# Mutating a minibinder against a streptococcal DUF4947 protein

Target, a DUF4947 domain-containing protein from Streptococcus, possibly a single domain: MGCSSDGLPEDANHAKKDKIYATGDAKVYYQSYESGGFEAQIPEFKGYTQEKVKSIFGEPEKVSTDLASEYEAFQNKELENLKRLVQEQKINTEQARAFLAGVVDISQASRLQNTYTIYSYKNEQISIIFSQEGELLYVTPDPDYLYFK

Starting binder, 63 residues: MSKEELSRFAQRALAFVKLDPGLLSLEPDENGIYRYEMLEGDYTAYVYYNPKTDSYATKVRKN

Here is the predicted structure of the unmutated complex.
Amino acid sequence: MGCSSDGLPEDANHAKKDKIYATGDAKVYYQSYESGGFEAQIPEFKGYTQEKVKSIFGEPEKVSTDLASEYEAFQNKELENLKRLVQEQKINTEQARAFLAGVVDISQASRLQNTYTIYSYKNEQISIIFSQEGELLYVTPDPDYLYFK
Amino acid sequence: MSKEELSRFAQRALAFVKLDPGLLSLEPDENGIYRYEMLEGDYTAYVYYNPKTDSYATKVRKN
Repeated sequence: MGCSSDGLPEDANHAKKDKIYATGDAKVYYQSYESGGFEAQIPEFKGYTQEKVKSIFGEPEKVSTDLASEYEAFQNKELENLKRLVQEQKINTEQARAFLAGVVDISQASRLQNTYTIYSYKNEQISIIFSQEGELLYVTPDPDYLYFK
Repeated sequence: MSKEELSRFAQRALAFVKLDPGLLSLEPDENGIYRYEMLEGDYTAYVYYNPKTDSYATKVRKN
């Protein structure tokens, strides 16, 4: 089994089939003059496909492919999901901001010709988003679905 | 930055404030408006919050 030096699996083929395992060394720093700054780590999803995700979690409760017409509602719902995870102390605010930036980027891109597929789980509390090419782009950072340290 | 990139930058800043209102200034301005600013390269995004109307505005300026 291939693992990184910190014990995390290197890709989906080496990960346990109980959740999605994200990696990533990339960080972004958001600066503010008056509010201070914060740092956020950027997740990478290596080797996860739509079929692999379904093999882990089963068929999604809902599949949406029309994000372009629903992007505001999606962004607002996912903001509420992230806020709930912070309130429940399952993620911290810095992680929530990093994932929220990804939600904004995807929502904005959907307005410009990009077609995304969204799998919903847990009564729409979990969103898993794929590019038109089927690449995994985003997972709501609920510890039952995503491991990202 | 392109027009699209500036818009996305402003939208990120707005989303951050909605997630964490603690990013807003501790004191409002003379009109009762709270603000947050976020820096990226040569640009600053501003988010303004008016608690009387529960409304937001954004803008981006080159430094």

The site has two parts. The binder's first helix lies against a helical surface of the target that includes Leu79, Arg97, Leu100, Val104, Asp105, Gln108 and Leu112. Its first strand meets a target strand and loop running from Tyr30 to Ser35, with target Phe38 nearby.

Every structure and effect here is a prediction, and none rests on a binding measurement. Each step mutates the incumbent, the best design so far, and is compared with it.

## L23K and Y36D

Binder Leu23, in a loop, hydrogen-bonds through its backbone to target Ser35, and Tyr36, on the first strand, rests against the same serine. What happens when both become charged?

Result: The variant is a poorer predicted binder and is set aside. Lys23 hydrogen-bonds to Ser35 and Asp36 to target Ser32, but the lysine sits near the like charge of target Arg97, and binder Arg35 loses its salt bridge to target Glu34. Either mutation could be responsible.

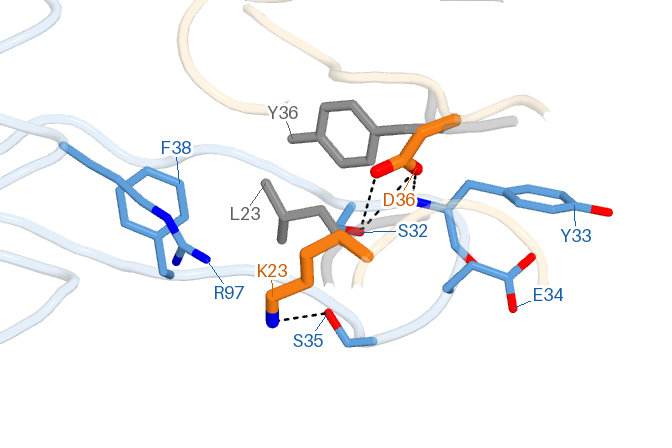
L23K and Y36D near target Ser32, Ser35 and Arg97, with old side chains in gray, new ones in orange and target residues in blue. In every panel, a dashed line is a polar contact in that particular model; the discussion ignores those that don't recur across predictions.

## R12A

Arg12, in the binder's first helix, lies against target Ala101 and Val104 and forms a salt bridge with Asp105. How does alanine compare?

Result: R12A is expected to hurt greatly, and no reliable binding arrangement emerges. Alanine gives up both the charge and the long side chain, so either loss might matter.

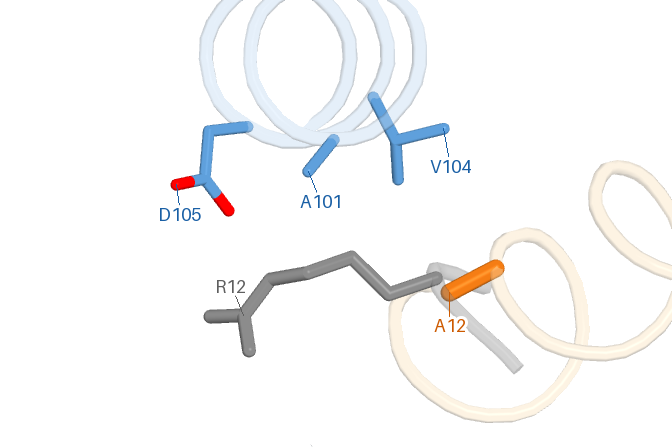
R12A with target Ala101, Val104 and Asp105.

## F16A

Binder Phe16, one helical turn along, nestles among target Tyr30, Phe38, Arg97 and Ala101. What follows from removing its ring?

Result: The predicted effect is strongly negative, leaving the complex uncertain. The ring touches both parts of the site, and a methyl group probably cannot span them.

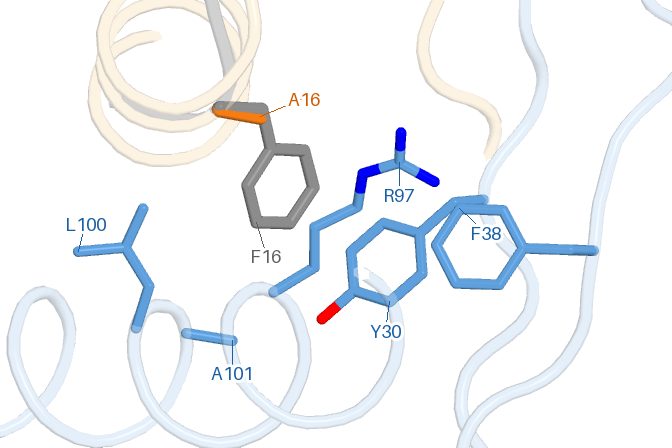
F16A amid target Tyr30, Phe38, Arg97 and Ala101.

## F16M

What if Phe16, with its contacts to target Tyr30, Phe38, Arg97 and Ala101, becomes the flexible, nonpolar methionine?

Result: This design is expected to be a weaker binder, though the drop is smaller than with alanine. Met16 still reaches Arg97 and Ala101 but misses Tyr30 and Phe38, suggesting that those aromatic residues are better met by a ring.

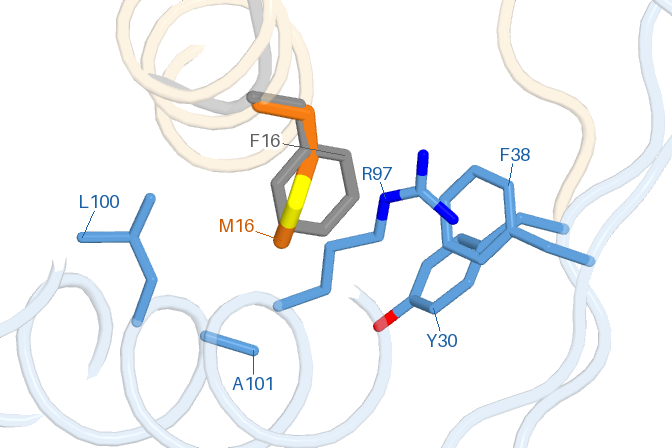
F16M beside target Tyr30, Phe38, Arg97 and Ala101.

## L19A

Leu19, late in the binder's first helix, sits among target Leu79, Lys83, Ala96, Arg97 and Leu100. How does shortening it affect the design?

Result: L19A is predicted to be highly deleterious, and the binder cannot be placed with confidence. Leucine likely fills a hollow lined by nonpolar groups, including the carbon chains of lysine and arginine, that alanine leaves vacant.

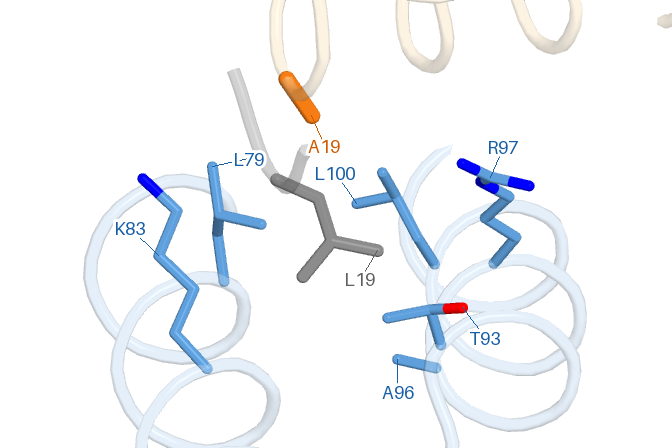
L19A among target Leu79, Lys83, Ala96, Arg97 and Leu100.

## L39G

On the binder's first strand, Leu39 forms a backbone-to-backbone hydrogen bond with target Gln31 and leans on Gln31 and Tyr33. What does glycine do here?

Result: The mutation is predicted to be roughly neutral, so the incumbent stays. Gly39 only grazes Gln31, and binder Glu37 loses hydrogen bonds to target Ser32 and Tyr33. These losses leave the lack of effect unexplained.

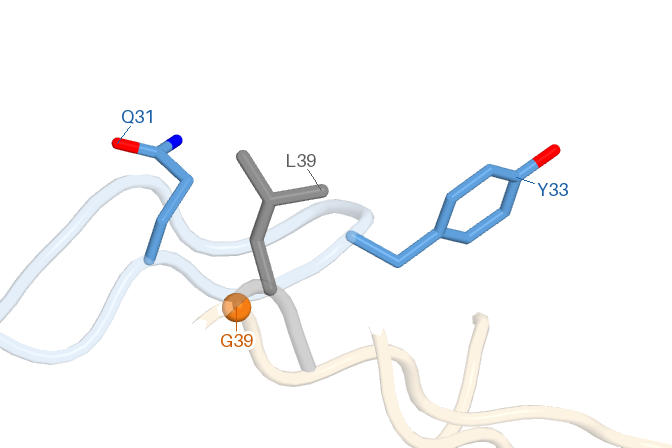
L39G next to target Gln31 and Tyr33.

## E4Y

Glu4, near the start of the binder's first helix, touches target Leu112. How does tyrosine fare in its place?

Result: E4Y is expected to help, and the variant becomes the incumbent. Tyr4 lies against both Leu112 and target Gln108 and hydrogen-bonds to the backbone of Ala109. A ring probably suits the leucine better than a carboxylate does, while the hydroxyl offers a polar anchor.

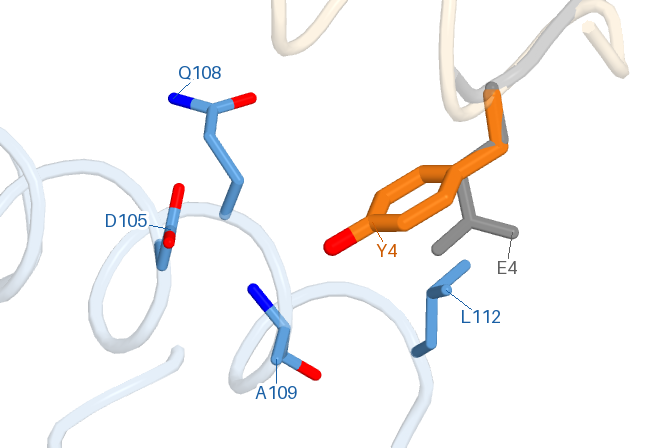
E4Y with target Gln108, Ala109 and Leu112.

## L19A and R35A

Binder Leu19 sits between target Leu79, Leu100 and their neighbours, while Arg35, on the first strand, forms a salt bridge with target Glu34. What if both become alanine?

Result: The pair gives a far poorer predicted binder, with no dependable placement. L19A alone had a similar effect earlier, so little can be learned about Arg35.

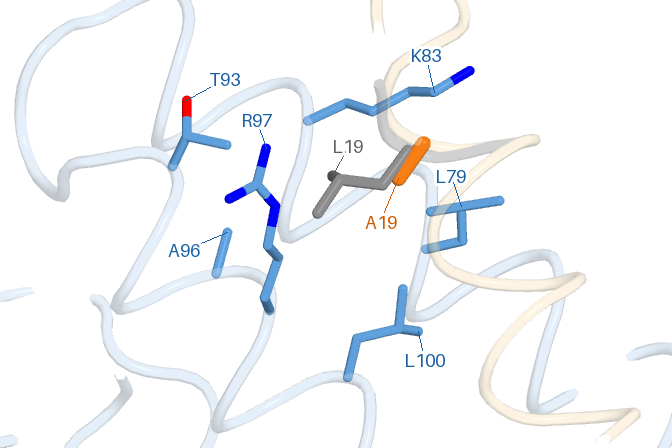
L19A, laid onto the incumbent's pose, with target Leu79, Ala96, Arg97 and Leu100.

## R8L

Arg8, in the binder's first helix, rests on target Asp105 and Gln108. What changes with an uncharged leucine?

Result: Predicted binding is about the same, and Arg8 is retained. Leu8 keeps both contacts and adds target Val104, while binder Gln11 loses touch with Gln108. Covering this surface may matter more than carrying a charge.

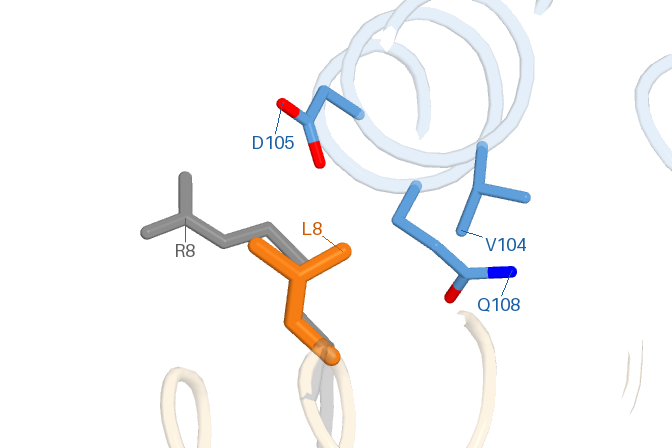
R8L against target Val104, Asp105 and Gln108.

## F16E

Binder Phe16 contacts target Arg97 as well as Tyr30, Phe38 and Ala101. How does a negatively charged glutamate do there?

Result: F16E is expected to be a much weaker binder, and its position on the target is unresolved. Any attraction to Arg97 seems insufficient to repay losing the ring and placing a charge among nonpolar groups.

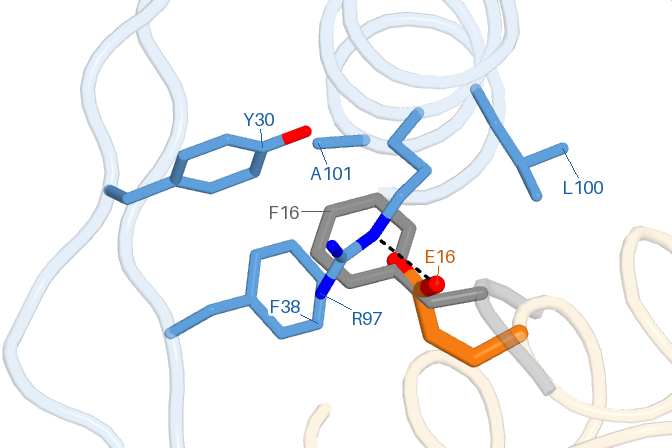
F16E amid target Tyr30, Phe38, Arg97 and Ala101.

## Q11L and L19E

In the binder's first helix, Gln11 touches target Gln108, and Leu19 touches Leu79, Lys83, Ala96, Arg97 and Leu100. What comes of making the first nonpolar and the second acidic?

Result: The predicted effect is sharply negative, with no trustworthy model of the complex. Stripping water from Glu19 beside the target's leucines is a plausible cost, despite the positive charges nearby, but Q11L may also contribute.

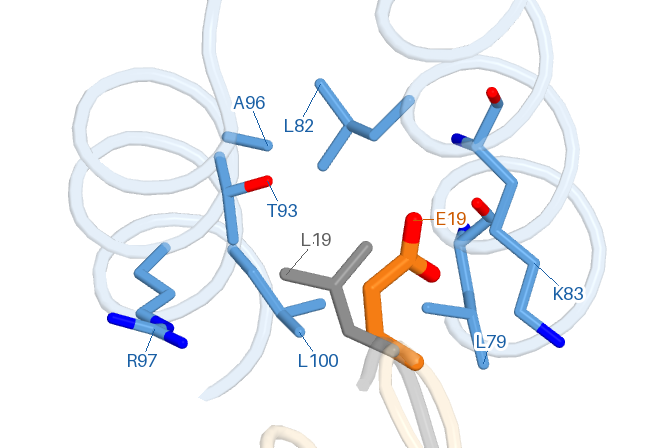
L19E, laid onto the incumbent's pose, with target Leu79, Lys83, Arg97 and Leu100.

## Y46L

Tyr46, on the binder's second strand, has no consistent contact with the target. Does leucine make a difference?

Result: No real change in binding is predicted, and the incumbent stands. Leu46 makes no lasting contact either, which fits a position outside the interface, although binder Arg35 and Glu37 lose some contacts with the target loop.

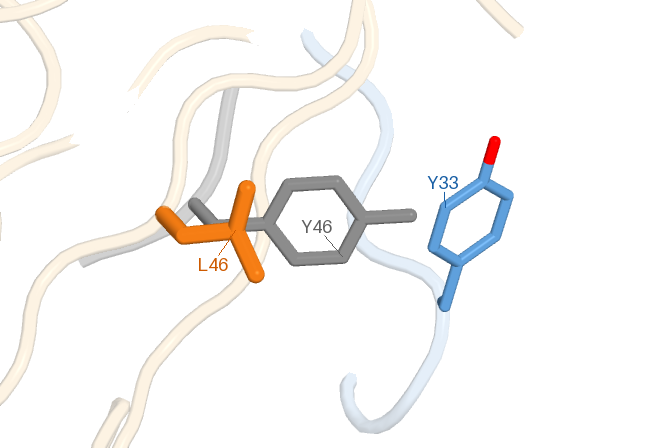
Y46L shown with target Tyr33.

## A15D and L19Q

Binder Ala15 touches target Leu100, which Leu19, a helical turn away, also contacts along with Leu79 and its neighbours. What happens when both turn polar?

Result: Together they are expected to hurt badly, and the binder finds no convincing placement. Polar groups probably match this leucine-rich surface poorly, though the two effects cannot be separated.

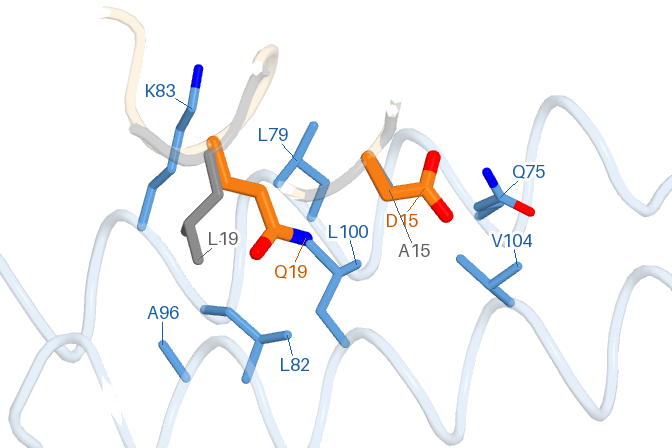
A15D and L19Q, laid onto the incumbent's pose, near target Leu79, Leu100 and Val104.

## S7N and Y36W

Ser7, in the binder's first helix, has no regular target partner, and in the incumbent Tyr36 only brushes target Ser32, Ser35 and Phe38. What do larger side chains do at both positions?

Result: The variant is a better predicted binder and takes over as the incumbent, with Tyr4 carried along. Asn7 hydrogen-bonds to target Gln108, while Trp36 settles against Ser32 and hydrogen-bonds to Ser35. Extra reach toward polar partners may explain the gain, but neither mutation can be credited alone.

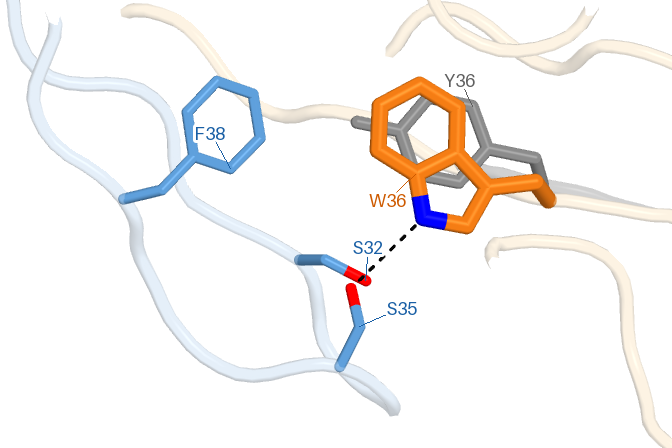
Y36W beside target Ser32, Ser35 and Phe38.

## Y4I and R8G

Binder Tyr4 touches target Gln108 and Leu112 and hydrogen-bonds to the Ala109 backbone, while Arg8 rests on Asp105 and Gln108. How do isoleucine and glycine compare?

Result: This combination is predicted to be strongly deleterious. Ile4 keeps only Leu112, and Gly8 scarcely reaches target Val104 and Gln108. Lost packing, the missing hydrogen bond and glycine's tendency to loosen helices could all play a part.

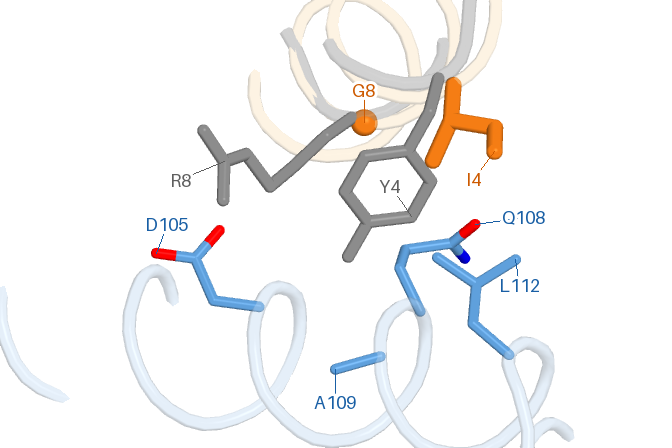
Y4I and R8G with target Asp105, Gln108, Ala109 and Leu112.

## F16K and N63S

Binder Phe16 sits among target Tyr30, Phe38, Arg97 and Ala101, while Asn63, at the binder's C-terminus, lightly touches Tyr33. What follows from lysine and serine at these positions?

Result: A far weaker binder is expected, and the docking is unreliable. F16K is the likelier cause, since it removes the ring and would put a positive charge near Arg97, but it is not tested alone.

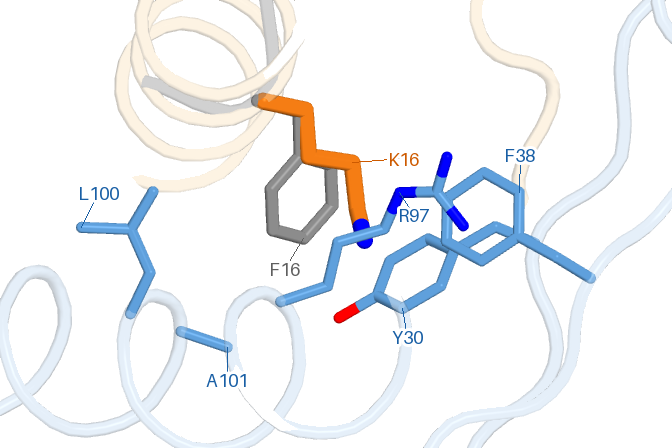
F16K, laid onto the incumbent's pose, amid target Tyr30, Phe38, Arg97 and Ala101.

## L19R and S25A

Binder Leu19 now contacts target Leu79, Ala96, Arg97 and Leu100, and Ser25, in a binder loop, skims Glu34. How does the design respond to arginine and alanine there?

Result: The predicted effect is negative and large, with no credible complex. Arg19 would bring bulk and charge into a mostly nonpolar hollow beside Arg97. That fits the other replacements of Leu19, although S25A remains a possible contributor.

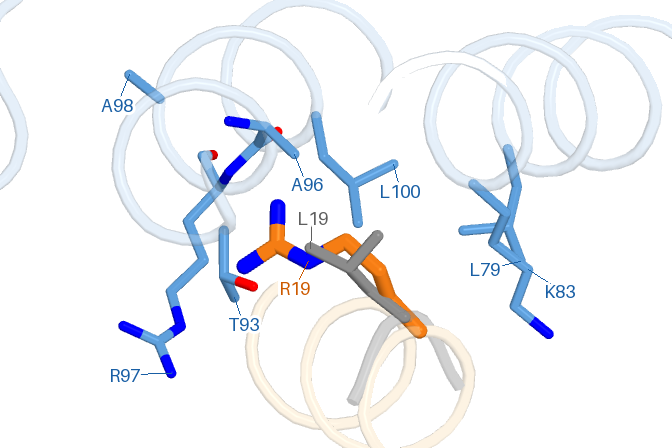
L19R, laid onto the incumbent's pose, among target Leu79, Ala96, Arg97 and Leu100.

## R12L

In the incumbent, binder Arg12 lies against target Val104 and forms a salt bridge with Asp105. What does leucine do in that spot?

Result: R12L is predicted to be about neutral and is not carried forward. Leu12 packs against target Tyr30, Ala101 and Val104, and binder Arg8 takes over the salt bridge to Asp105. Given the alanine result, position 12 seems to need enough bulk more than a charge of its own.

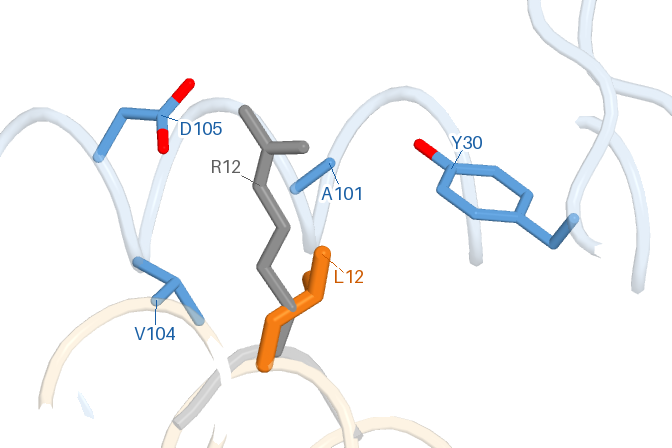
R12L with target Tyr30, Ala101, Val104 and Asp105.

## R12F

What if Arg12, partnered with target Val104 and Asp105, becomes phenylalanine?

Result: The variant is a much poorer predicted binder. Phe12 contacts target Ala101, Val104 and Asp105, and binder Arg8 again supplies the salt bridge, so the contacts do not clearly explain the drop. A rigid ring may fit less well than an arginine or leucine chain.

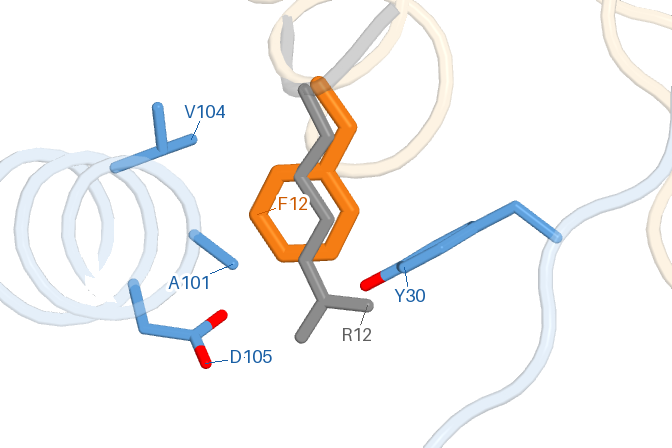
R12F with target Tyr30, Ala101, Val104 and Asp105.

## The final design

The best design overall carries E4Y, S7N and Y36W. It is a far better predicted binder than the start, and its interface is modelled with confidence.

Final sequence: MSKYELNRFAQRALAFVKLDPGLLSLEPDENGIYRWEMLEGDYTAYVYYNPKTDSYATKVRKN

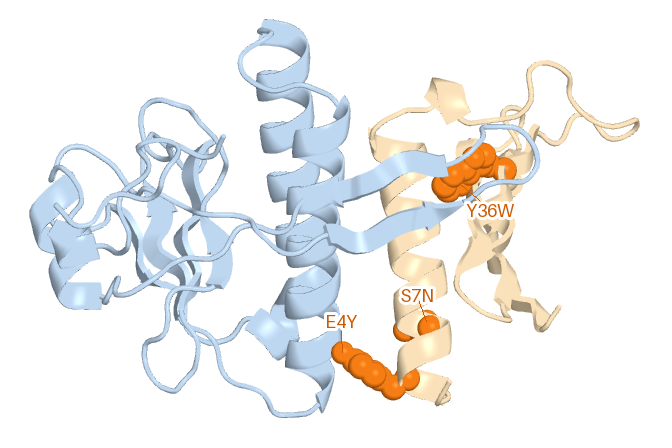
The final complex, with the target in pale blue, the binder in pale orange and the side chains that differ from the start as orange spheres.

## What does this target want from a binder?

The predictions favor a helix anchored by binder Phe16 and Leu19. Position 16 does best with a ring against target Tyr30 and Phe38, and position 19 with leucine against target Leu79 and Leu100. Position 12 suits arginine or leucine over target Val104, with binder Arg12 or Arg8 pairing with target Asp105.

At the edges, the models prefer binder Tyr4 against target Leu112 and, as a pair, Asn7 and Trp36 hydrogen-bonding to target Gln108 and Ser35. Binder position 8 accepts arginine or leucine, and positions 39 and 46 tolerate the changes tried.

The predictions argue against small or charged side chains at 16 and 19, polar ones at 15 and 19 together, and alanine or phenylalanine at 12. They also disfavor combining L23K with Y36D, or Y4I with R8G.